Designing an antibody against a Big-1 domain-containing protein

The target, a Big-1 domain-containing protein from Gammaproteobacteria: MLVFKVLNADGSPVKKAKVTVAVTNGGTATALTDRSGFVSSPITGGSHGKVIVNGTEAYEGSLVDLDEVILTA

The starting antibody Fv, its heavy (H:) and light (L:) chains each numbered sequentially: VH: QVQLVQSGAEVVKPGASVKVSCKASGYTFTDYFMHWVRQAPGQGLEWIGSIIPKYGVPNYAQKFQGRATLTVDTSISTAYMELSRLRSDDTAVYYCTRRQGHEPEDWDVWGKGTTVTVSS VL: DIVMTQTPLSLSVTPGQPASISCKSSQSLLDNNGINRLSWYLQKPGQSPQSLIYKASNRASGVPDRFSGSGSGTDFTLKISRVEAEDVGVYYCGQDLRKRLTFGSGTKVEIK

All structures and binding outcomes here are computed predictions, and none comes from an assay.

Would H:Glu103Leu hurt how this binder sticks to the target?

Prediction: No, it should help, actually. In CDR-H3, the glutamate grazes the target loop of Asp10, Gly11 and Ser12, while leucine brushes only Asp10. No contact is gained, so the benefit may come from removing a negative charge beside that aspartate. This design becomes the parent sequence.

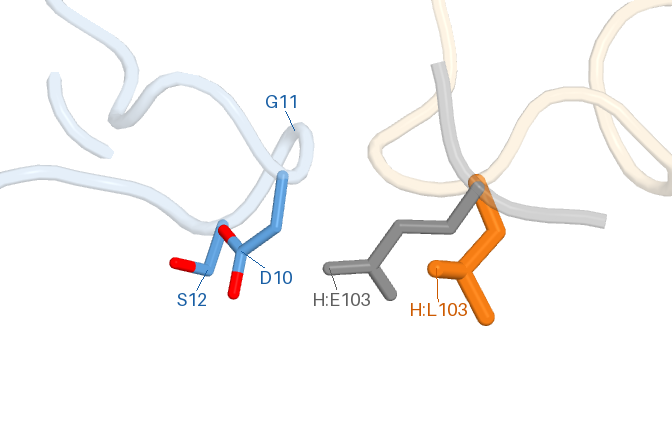
H:Glu103Leu beside target Asp10, Gly11 and Ser12, with the old side chain gray, the new one orange and target residues blue. Throughout, dashed lines are the polar contacts of just the one model drawn; the text follows the consensus of the predictions, so the two can differ.

Is complex formation with the target favoured or disfavoured by H:Asp31Glu/L:Arg98Tyr?

Prediction: Strongly disfavoured. In the parent sequence, H:Asp31 of CDR-H1 forms a salt bridge with target Arg35 and hydrogen bonds with Ser36 and, through its own backbone, Lys5. L:Arg98 of CDR-L3 hydrogen-bonds to target Tyr59 and the backbone of Ser62 and Val64. The variant cannot be placed reliably on the target, and this design cannot separate the two changes. Both are dropped.

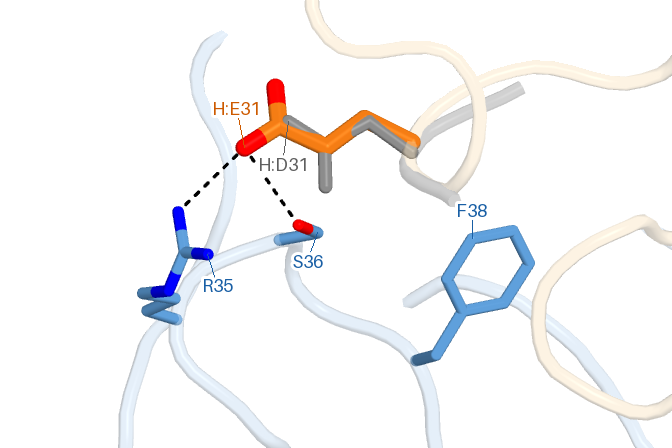
H:Asp31Glu with target Arg35, Ser36 and Phe38.

Does the H:Asp31Leu/H:Phe33Tyr variant hold on to the target more tightly?

Prediction: Seemingly not; its grip loosens greatly. Again no dependable bound structure emerges. Leucine cannot pair with target Arg35 as aspartate does, and tyrosine adds a polar hydroxyl to a ring that rests against target Phe38. Either could be responsible, and neither is kept.

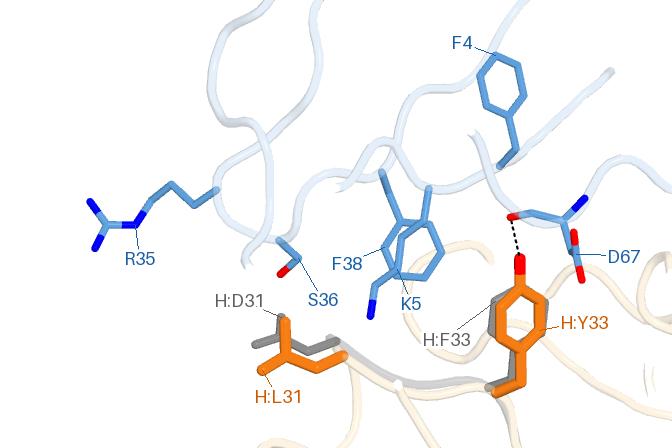
H:Asp31Leu/H:Phe33Tyr with target Lys5, Arg35, Ser36, Phe38 and Asp67.

Is the effect of H:His102Phe/L:Lys99Arg on affinity positive, negative, or null?

Prediction: Negative. Where H:His102 only skims target Leu7 and Gly11, phenylalanine presses against these, Asp10 and Ile70. However, L:Lys99 loses its hydrogen bonds to the backbone of target Val3 and Leu66, and its replacement hardly reaches Asp65 and Asp67. Elsewhere, L:Arg100 gains a salt bridge to target Asp65, and H:Asp31 stops packing against Ser36. The losses seem to outweigh the gains, though neither change is isolated. The parent sequence stays.

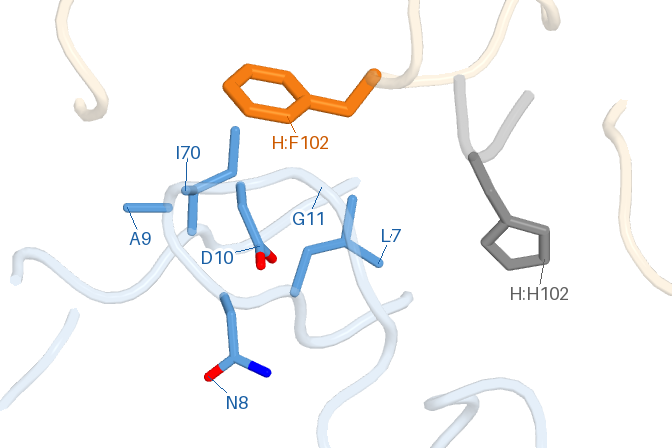
H:His102Phe with target Leu7, Asp10, Gly11 and Ile70, the old binder laid onto the new pose.

Would L:Arg98Tyr alone hurt how this binder sticks to the target?

Prediction: Yes, it's predicted to hurt. The hydrogen bonds to target Tyr59, Ser62 and Val64 disappear, leaving only packing against Asp65. Arginine's long side chain ends in a spread of hydrogen-bond donors suited to backbone carbonyls, which tyrosine probably cannot imitate. The decline is milder than with H:Asp31Glu added, suggesting that the glutamate carries its own cost. Arginine stays.

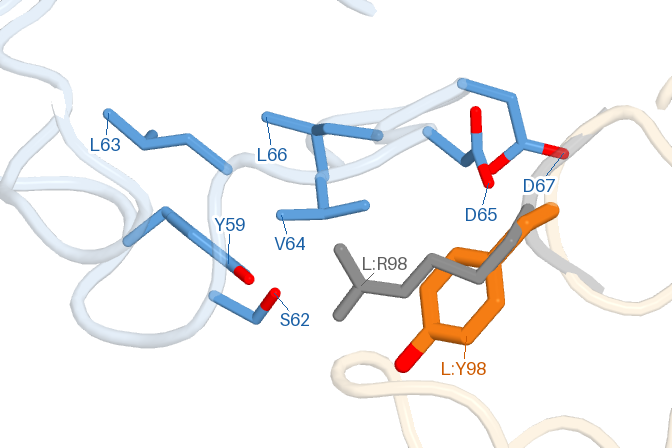
L:Arg98Tyr with target Tyr59 and the stretch from Ser62 to Asp67.

Is complex formation favoured or disfavoured by H:Met34Leu/L:Asp31Asn?

Prediction: Favoured. L:Asp31, in CDR-L1, lies close to the like charge of target Glu68. Asparagine is similar in shape but neutral, and lightly touches Glu68 and Ile70. L:Arg98 also gains packing against target Leu66. Relief of repulsion is a plausible reason, but H:Met34Leu may contribute, even though neither residue there keeps steady contact with the target. Both changes enter the parent sequence.

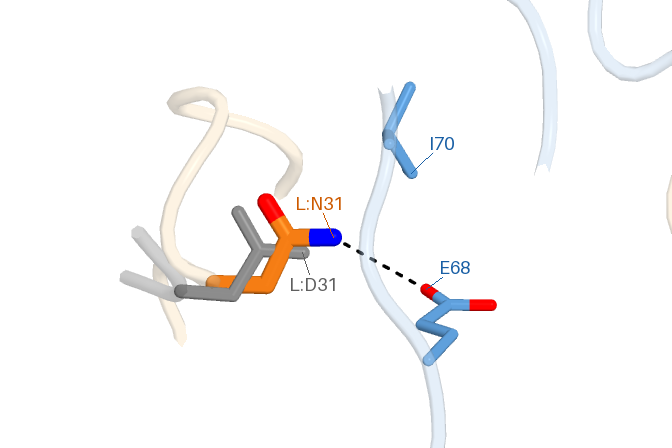
L:Asp31Asn with target Glu68 and Ile70.

Does the H:Tyr32Phe/H:Ile52Leu variant hold on more tightly?

Prediction: Seemingly not; its grip loosens sharply. H:Ile52, in CDR-H2, lies against Val3 and Phe38 on the target's strands, whereas leucine keeps only Phe38. H:Tyr32 makes glancing contact with target Phe38, which phenylalanine does not sustain. Both changes are chemically conservative, so this hydrophobic patch appears sensitive to shape, although the pair leaves the cause open. Neither is carried forward.

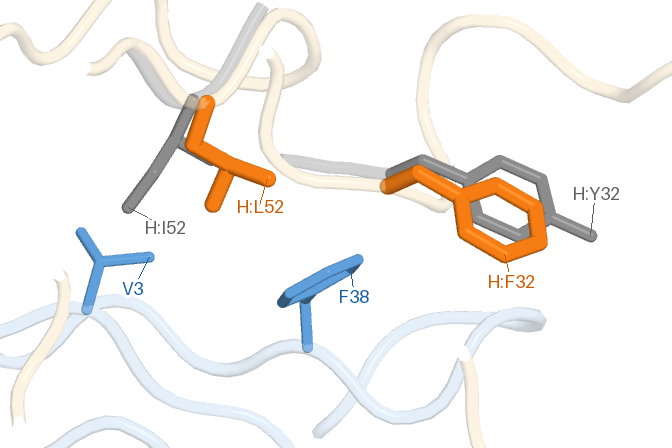
H:Tyr32Phe/H:Ile52Leu with target Val3 and Phe38.

Is the effect of L:Arg98Asn on affinity positive, negative, or null?

Prediction: Strongly negative. Arginine's hydrogen bonds to target Tyr59, Ser62, Val64 and Asp67 all go, and asparagine merely rests against Asp65. It can donate hydrogen bonds, but is probably too short to span this loop, and it offers no positive charge to an acidic surface. The parent sequence is unchanged.

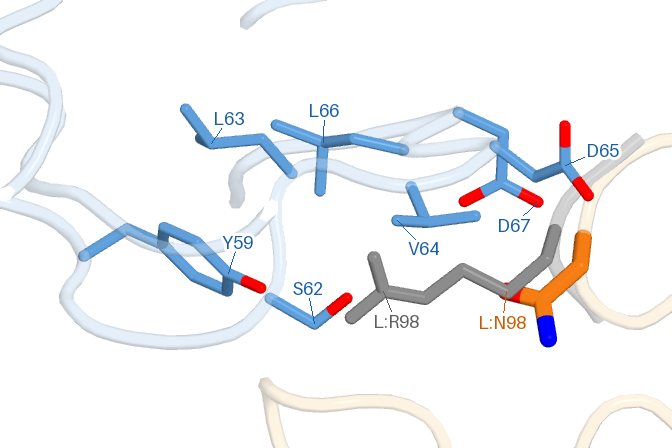
L:Arg98Asn with target Tyr59 and the stretch from Ser62 to Asp67.

Would H:Trp107Glu hurt how this binder sticks to the target?

Prediction: No, it should help, actually. Neither tryptophan nor glutamate at this CDR-H3 position stays in contact with the target, so contacts do not explain the gain. An effect on the loop's shape is possible. The change joins the parent sequence.

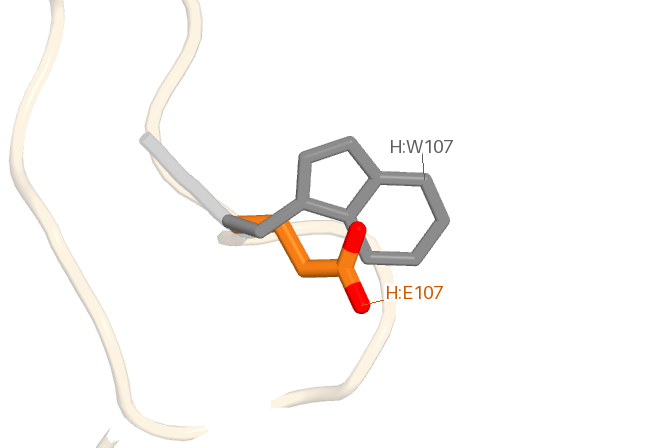
H:Trp107Glu, with no target residue close enough to be drawn.

Is complex formation favoured or disfavoured by L:Arg98Asp?

Prediction: Strongly disfavoured, with no credible bound arrangement. Aspartate lacks the donors that arginine offers to target Tyr59, Ser62 and Val64, and would bring a negative charge near Asp65 and Asp67. Together with the tyrosine and asparagine variants, this suggests a site that needs length, donors and positive charge combined. Arginine is retained.

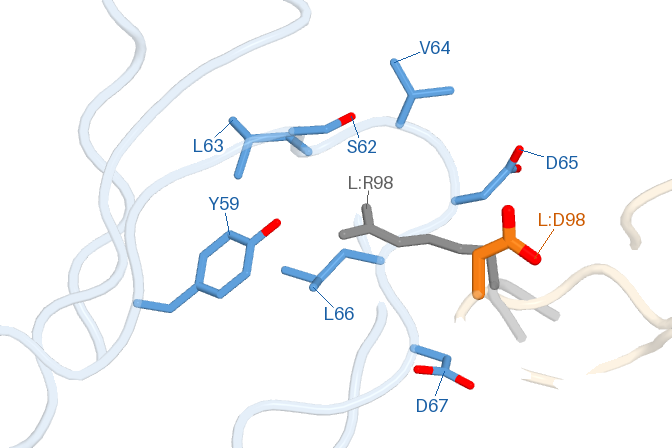
L:Arg98Asp with target Tyr59 and the stretch from Ser62 to Asp67.

Does the H:Asp31Thr/L:Asp96His variant hold on more tightly?

Prediction: Seemingly not; its grip is much looser. Threonine preserves the backbone hydrogen bond to target Lys5 and the packing against Ser36, but loses the salt bridge to Arg35. At L:96, in CDR-L3, both residues only graze target Asp67. Farther off, H:His102 loses its hold on target Glu68 and L:Arg98 its bond to Tyr59, while H:Phe33 and L:Lys99 gain contacts along Asp65 to Asp67. The missing salt bridge fits the decline, but the histidine may share the blame. Both changes are discarded.

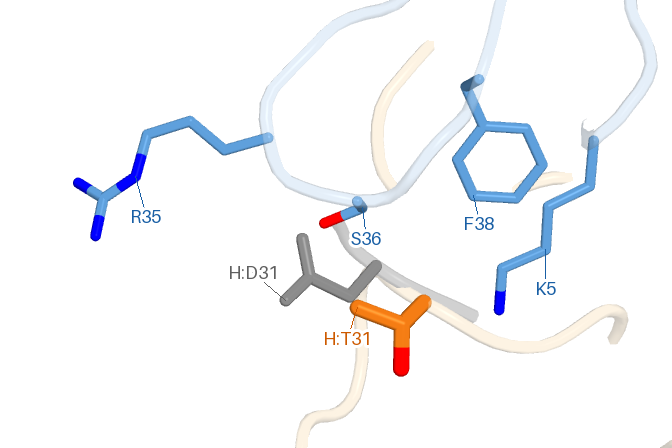
H:Asp31Thr with target Lys5, Arg35, Ser36 and Phe38.

Is the effect of H:Ile52Val/H:Asp108Ala on affinity positive, negative, or null?

Prediction: Positive. The smaller valine still meets both target Val3 and Phe38, while H:108, in CDR-H3, has no lasting target contact before or after. Around them, H:Val57 now touches target Val3, H:Phe33 reaches Asp67, and H:Arg99 forms a salt bridge with Asp67. Removing the aspartate might free that arginine to face the target, but this design alone cannot assign the credit. Both changes pass into the parent sequence.

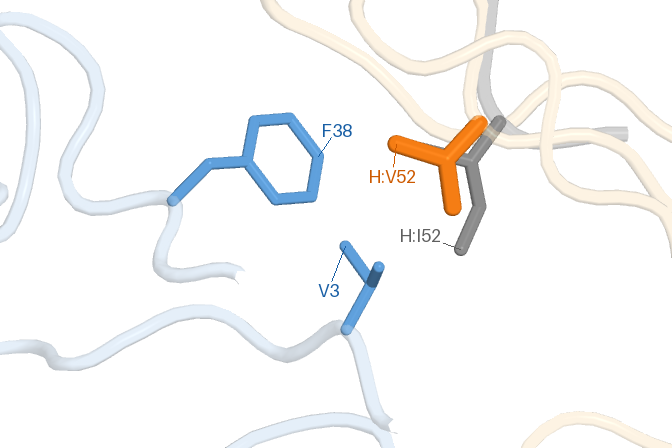
H:Ile52Val with target Val3 and Phe38.

Would the reversal H:Val52Ile hurt how this binder sticks to the target?

Prediction: No, likely no real effect. Isoleucine covers the same target Val3 and Phe38, though H:Val57 loses its contact with Val3. The two residues look interchangeable here, which points to H:Asp108Ala as the main source of the preceding gain. The parent sequence keeps valine.

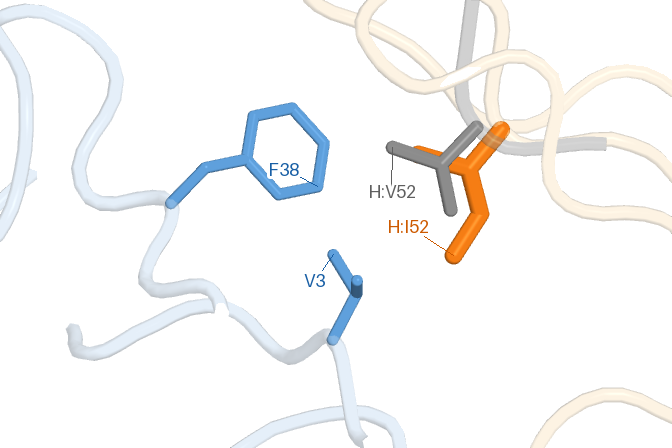
H:Val52Ile with target Val3 and Phe38.

Is complex formation favoured or disfavoured by H:Val52Leu?

Prediction: Strongly disfavoured. Leucine again touches target Phe38 but misses Val3. H:Asp31 trades its backbone hydrogen bond to target Lys5 for a bond to Ser36, and H:Phe33 leaves Asp67. Valine and isoleucine both branch at the beta carbon, whereas leucine branches farther out, so shape probably matters more than size. Leucine could thus account for the earlier decline alongside H:Tyr32Phe. Valine stays.

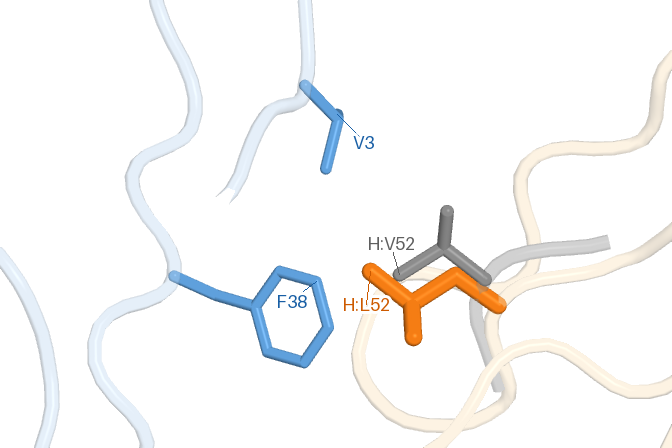
H:Val52Leu with target Val3 and Phe38.

Does the H:Leu103His/L:Ile35Phe variant hold on more tightly?

Prediction: Seemingly not; its grip loosens a great deal. In the current parent sequence, H:Leu103 lies against target Gly11 and Ser12, and histidine keeps only Gly11. In CDR-L1, the faint contact of L:Ile35 with target Ile70 vanishes with phenylalanine. Rigid rings may fit these spots poorly, but such small losses do not fully explain the drop or say which change causes it. Neither is kept.

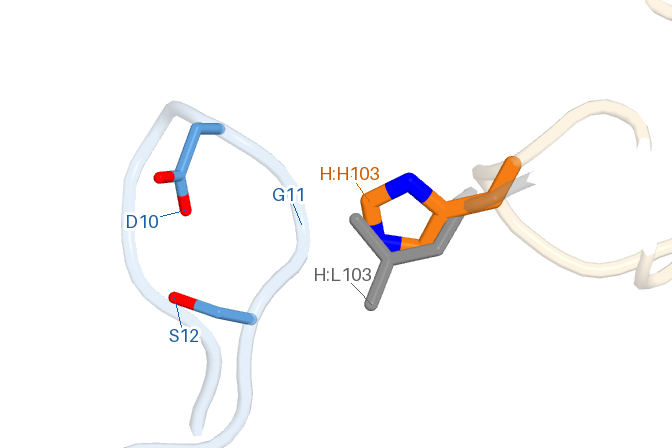
H:Leu103His with target Asp10, Gly11 and Ser12.

Is the effect of H:Asn59Ser/L:Lys99Asp on affinity positive, negative, or null?

Prediction: Roughly null. Serine loses the hydrogen bond from H:Asn59, in CDR-H2, to target Asp65. Aspartate gives up the bonds of L:Lys99 to target Val3, Asp65 and Leu66, making a backbone hydrogen bond to Asp67 instead. L:Arg100 loses its salt bridge to target Asp65, and at target Glu68 a hydrogen bond from L:Asn31 appears as packing by H:His102 goes. The contacts do not explain why so much loss is tolerated, even with a charge reversed beside acidic residues. The parent sequence stands.

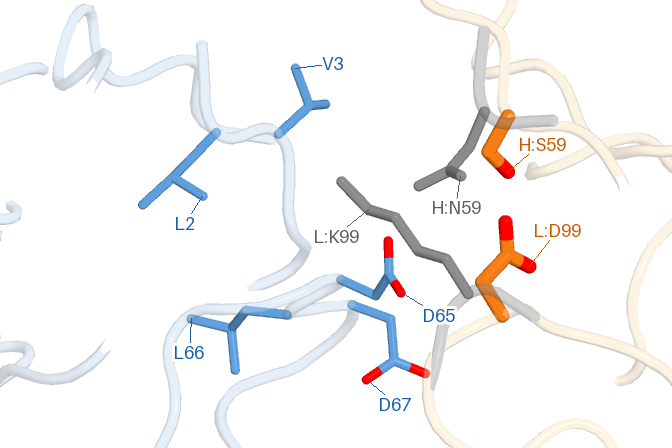
H:Asn59Ser/L:Lys99Asp with target Val3, Asp65, Leu66 and Asp67.

Would H:Val52Ile/H:Leu103Lys hurt how this binder sticks to the target?

Prediction: Yes, it's predicted to hurt. Isoleucine keeps target Val3 and Phe38 and makes little difference alone, so lysine is the likelier cause. It touches target Gly11 but loses Ser12, and forms no salt bridge with nearby Asp10. H:His102 also stops packing against target Glu68, and H:Val57 against Val3. With both glutamate and lysine faring worse than leucine, this spot seems to prefer an uncharged side chain. The changes are dropped.

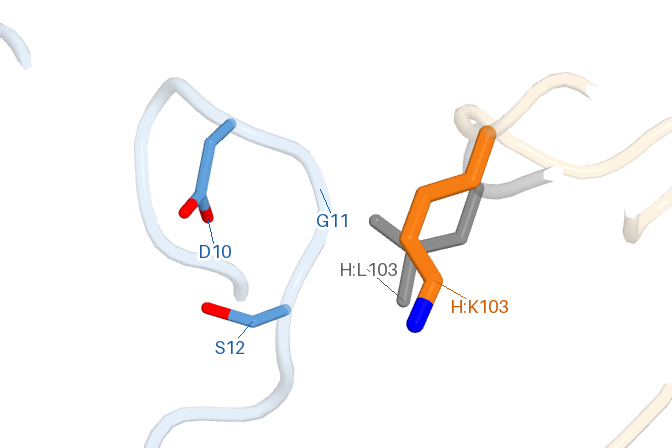
H:Leu103Lys with target Asp10, Gly11 and Ser12.

The best design overall is the last parent sequence, H:Met34Leu/H:Ile52Val/H:Glu103Leu/H:Trp107Glu/H:Asp108Ala/L:Asp31Asn. It is predicted to bind far better than the starting antibody, and its interface is modelled with confidence.

Its sequence: VH: QVQLVQSGAEVVKPGASVKVSCKASGYTFTDYFLHWVRQAPGQGLEWIGSIVPKYGVPNYAQKFQGRATLTVDTSISTAYMELSRLRSDDTAVYYCTRRQGHLPEDEAVWGKGTTVTVSS VL: DIVMTQTPLSLSVTPGQPASISCKSSQSLLNNNGINRLSWYLQKPGQSPQSLIYKASNRASGVPDRFSGSGSGTDFTLKISRVEAEDVGVYYCGQDLRKRLTFGSGTKVEIK

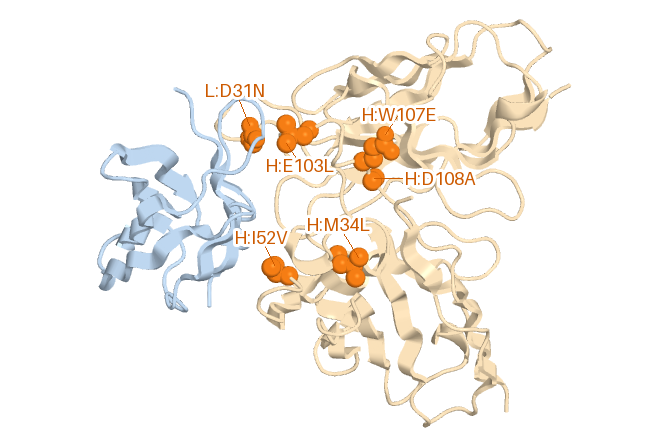
The whole final complex, with the target pale blue, the binder pale orange and side chains that differ from the start as orange spheres.

What does this target want from a binder?

The predictions favour positive charges and hydrogen-bond donors facing the target's acidic stretch of Asp65, Asp67 and Glu68. The clearest requirement is arginine at L:98, reaching target Tyr59 and the backbone of Ser62 and Val64. H:Arg99, L:Arg37 and L:Arg100 supply salt bridges, and H:His102 hydrogen-bonds to target Glu68. L:Lys99 and H:Asn59 also bond to this region, but can be replaced together at little predicted cost.

At target Val3 and Phe38, the predictions favour beta-branched valine or isoleucine at H:52, supported by H:Phe33, H:Tyr55 and H:Val57. They favour keeping H:Asp31 opposite target Arg35, although its replacements all come with a second change, and leucine at H:103 against target Gly11 and Ser12. Away from direct contact, they favour glutamate at H:107 and probably alanine at H:108.

The choices to avoid, on these predictions, are tyrosine, asparagine or aspartate at L:98, leucine at H:52, a charged residue at H:103, and probably an acid at L:31 beside target Glu68.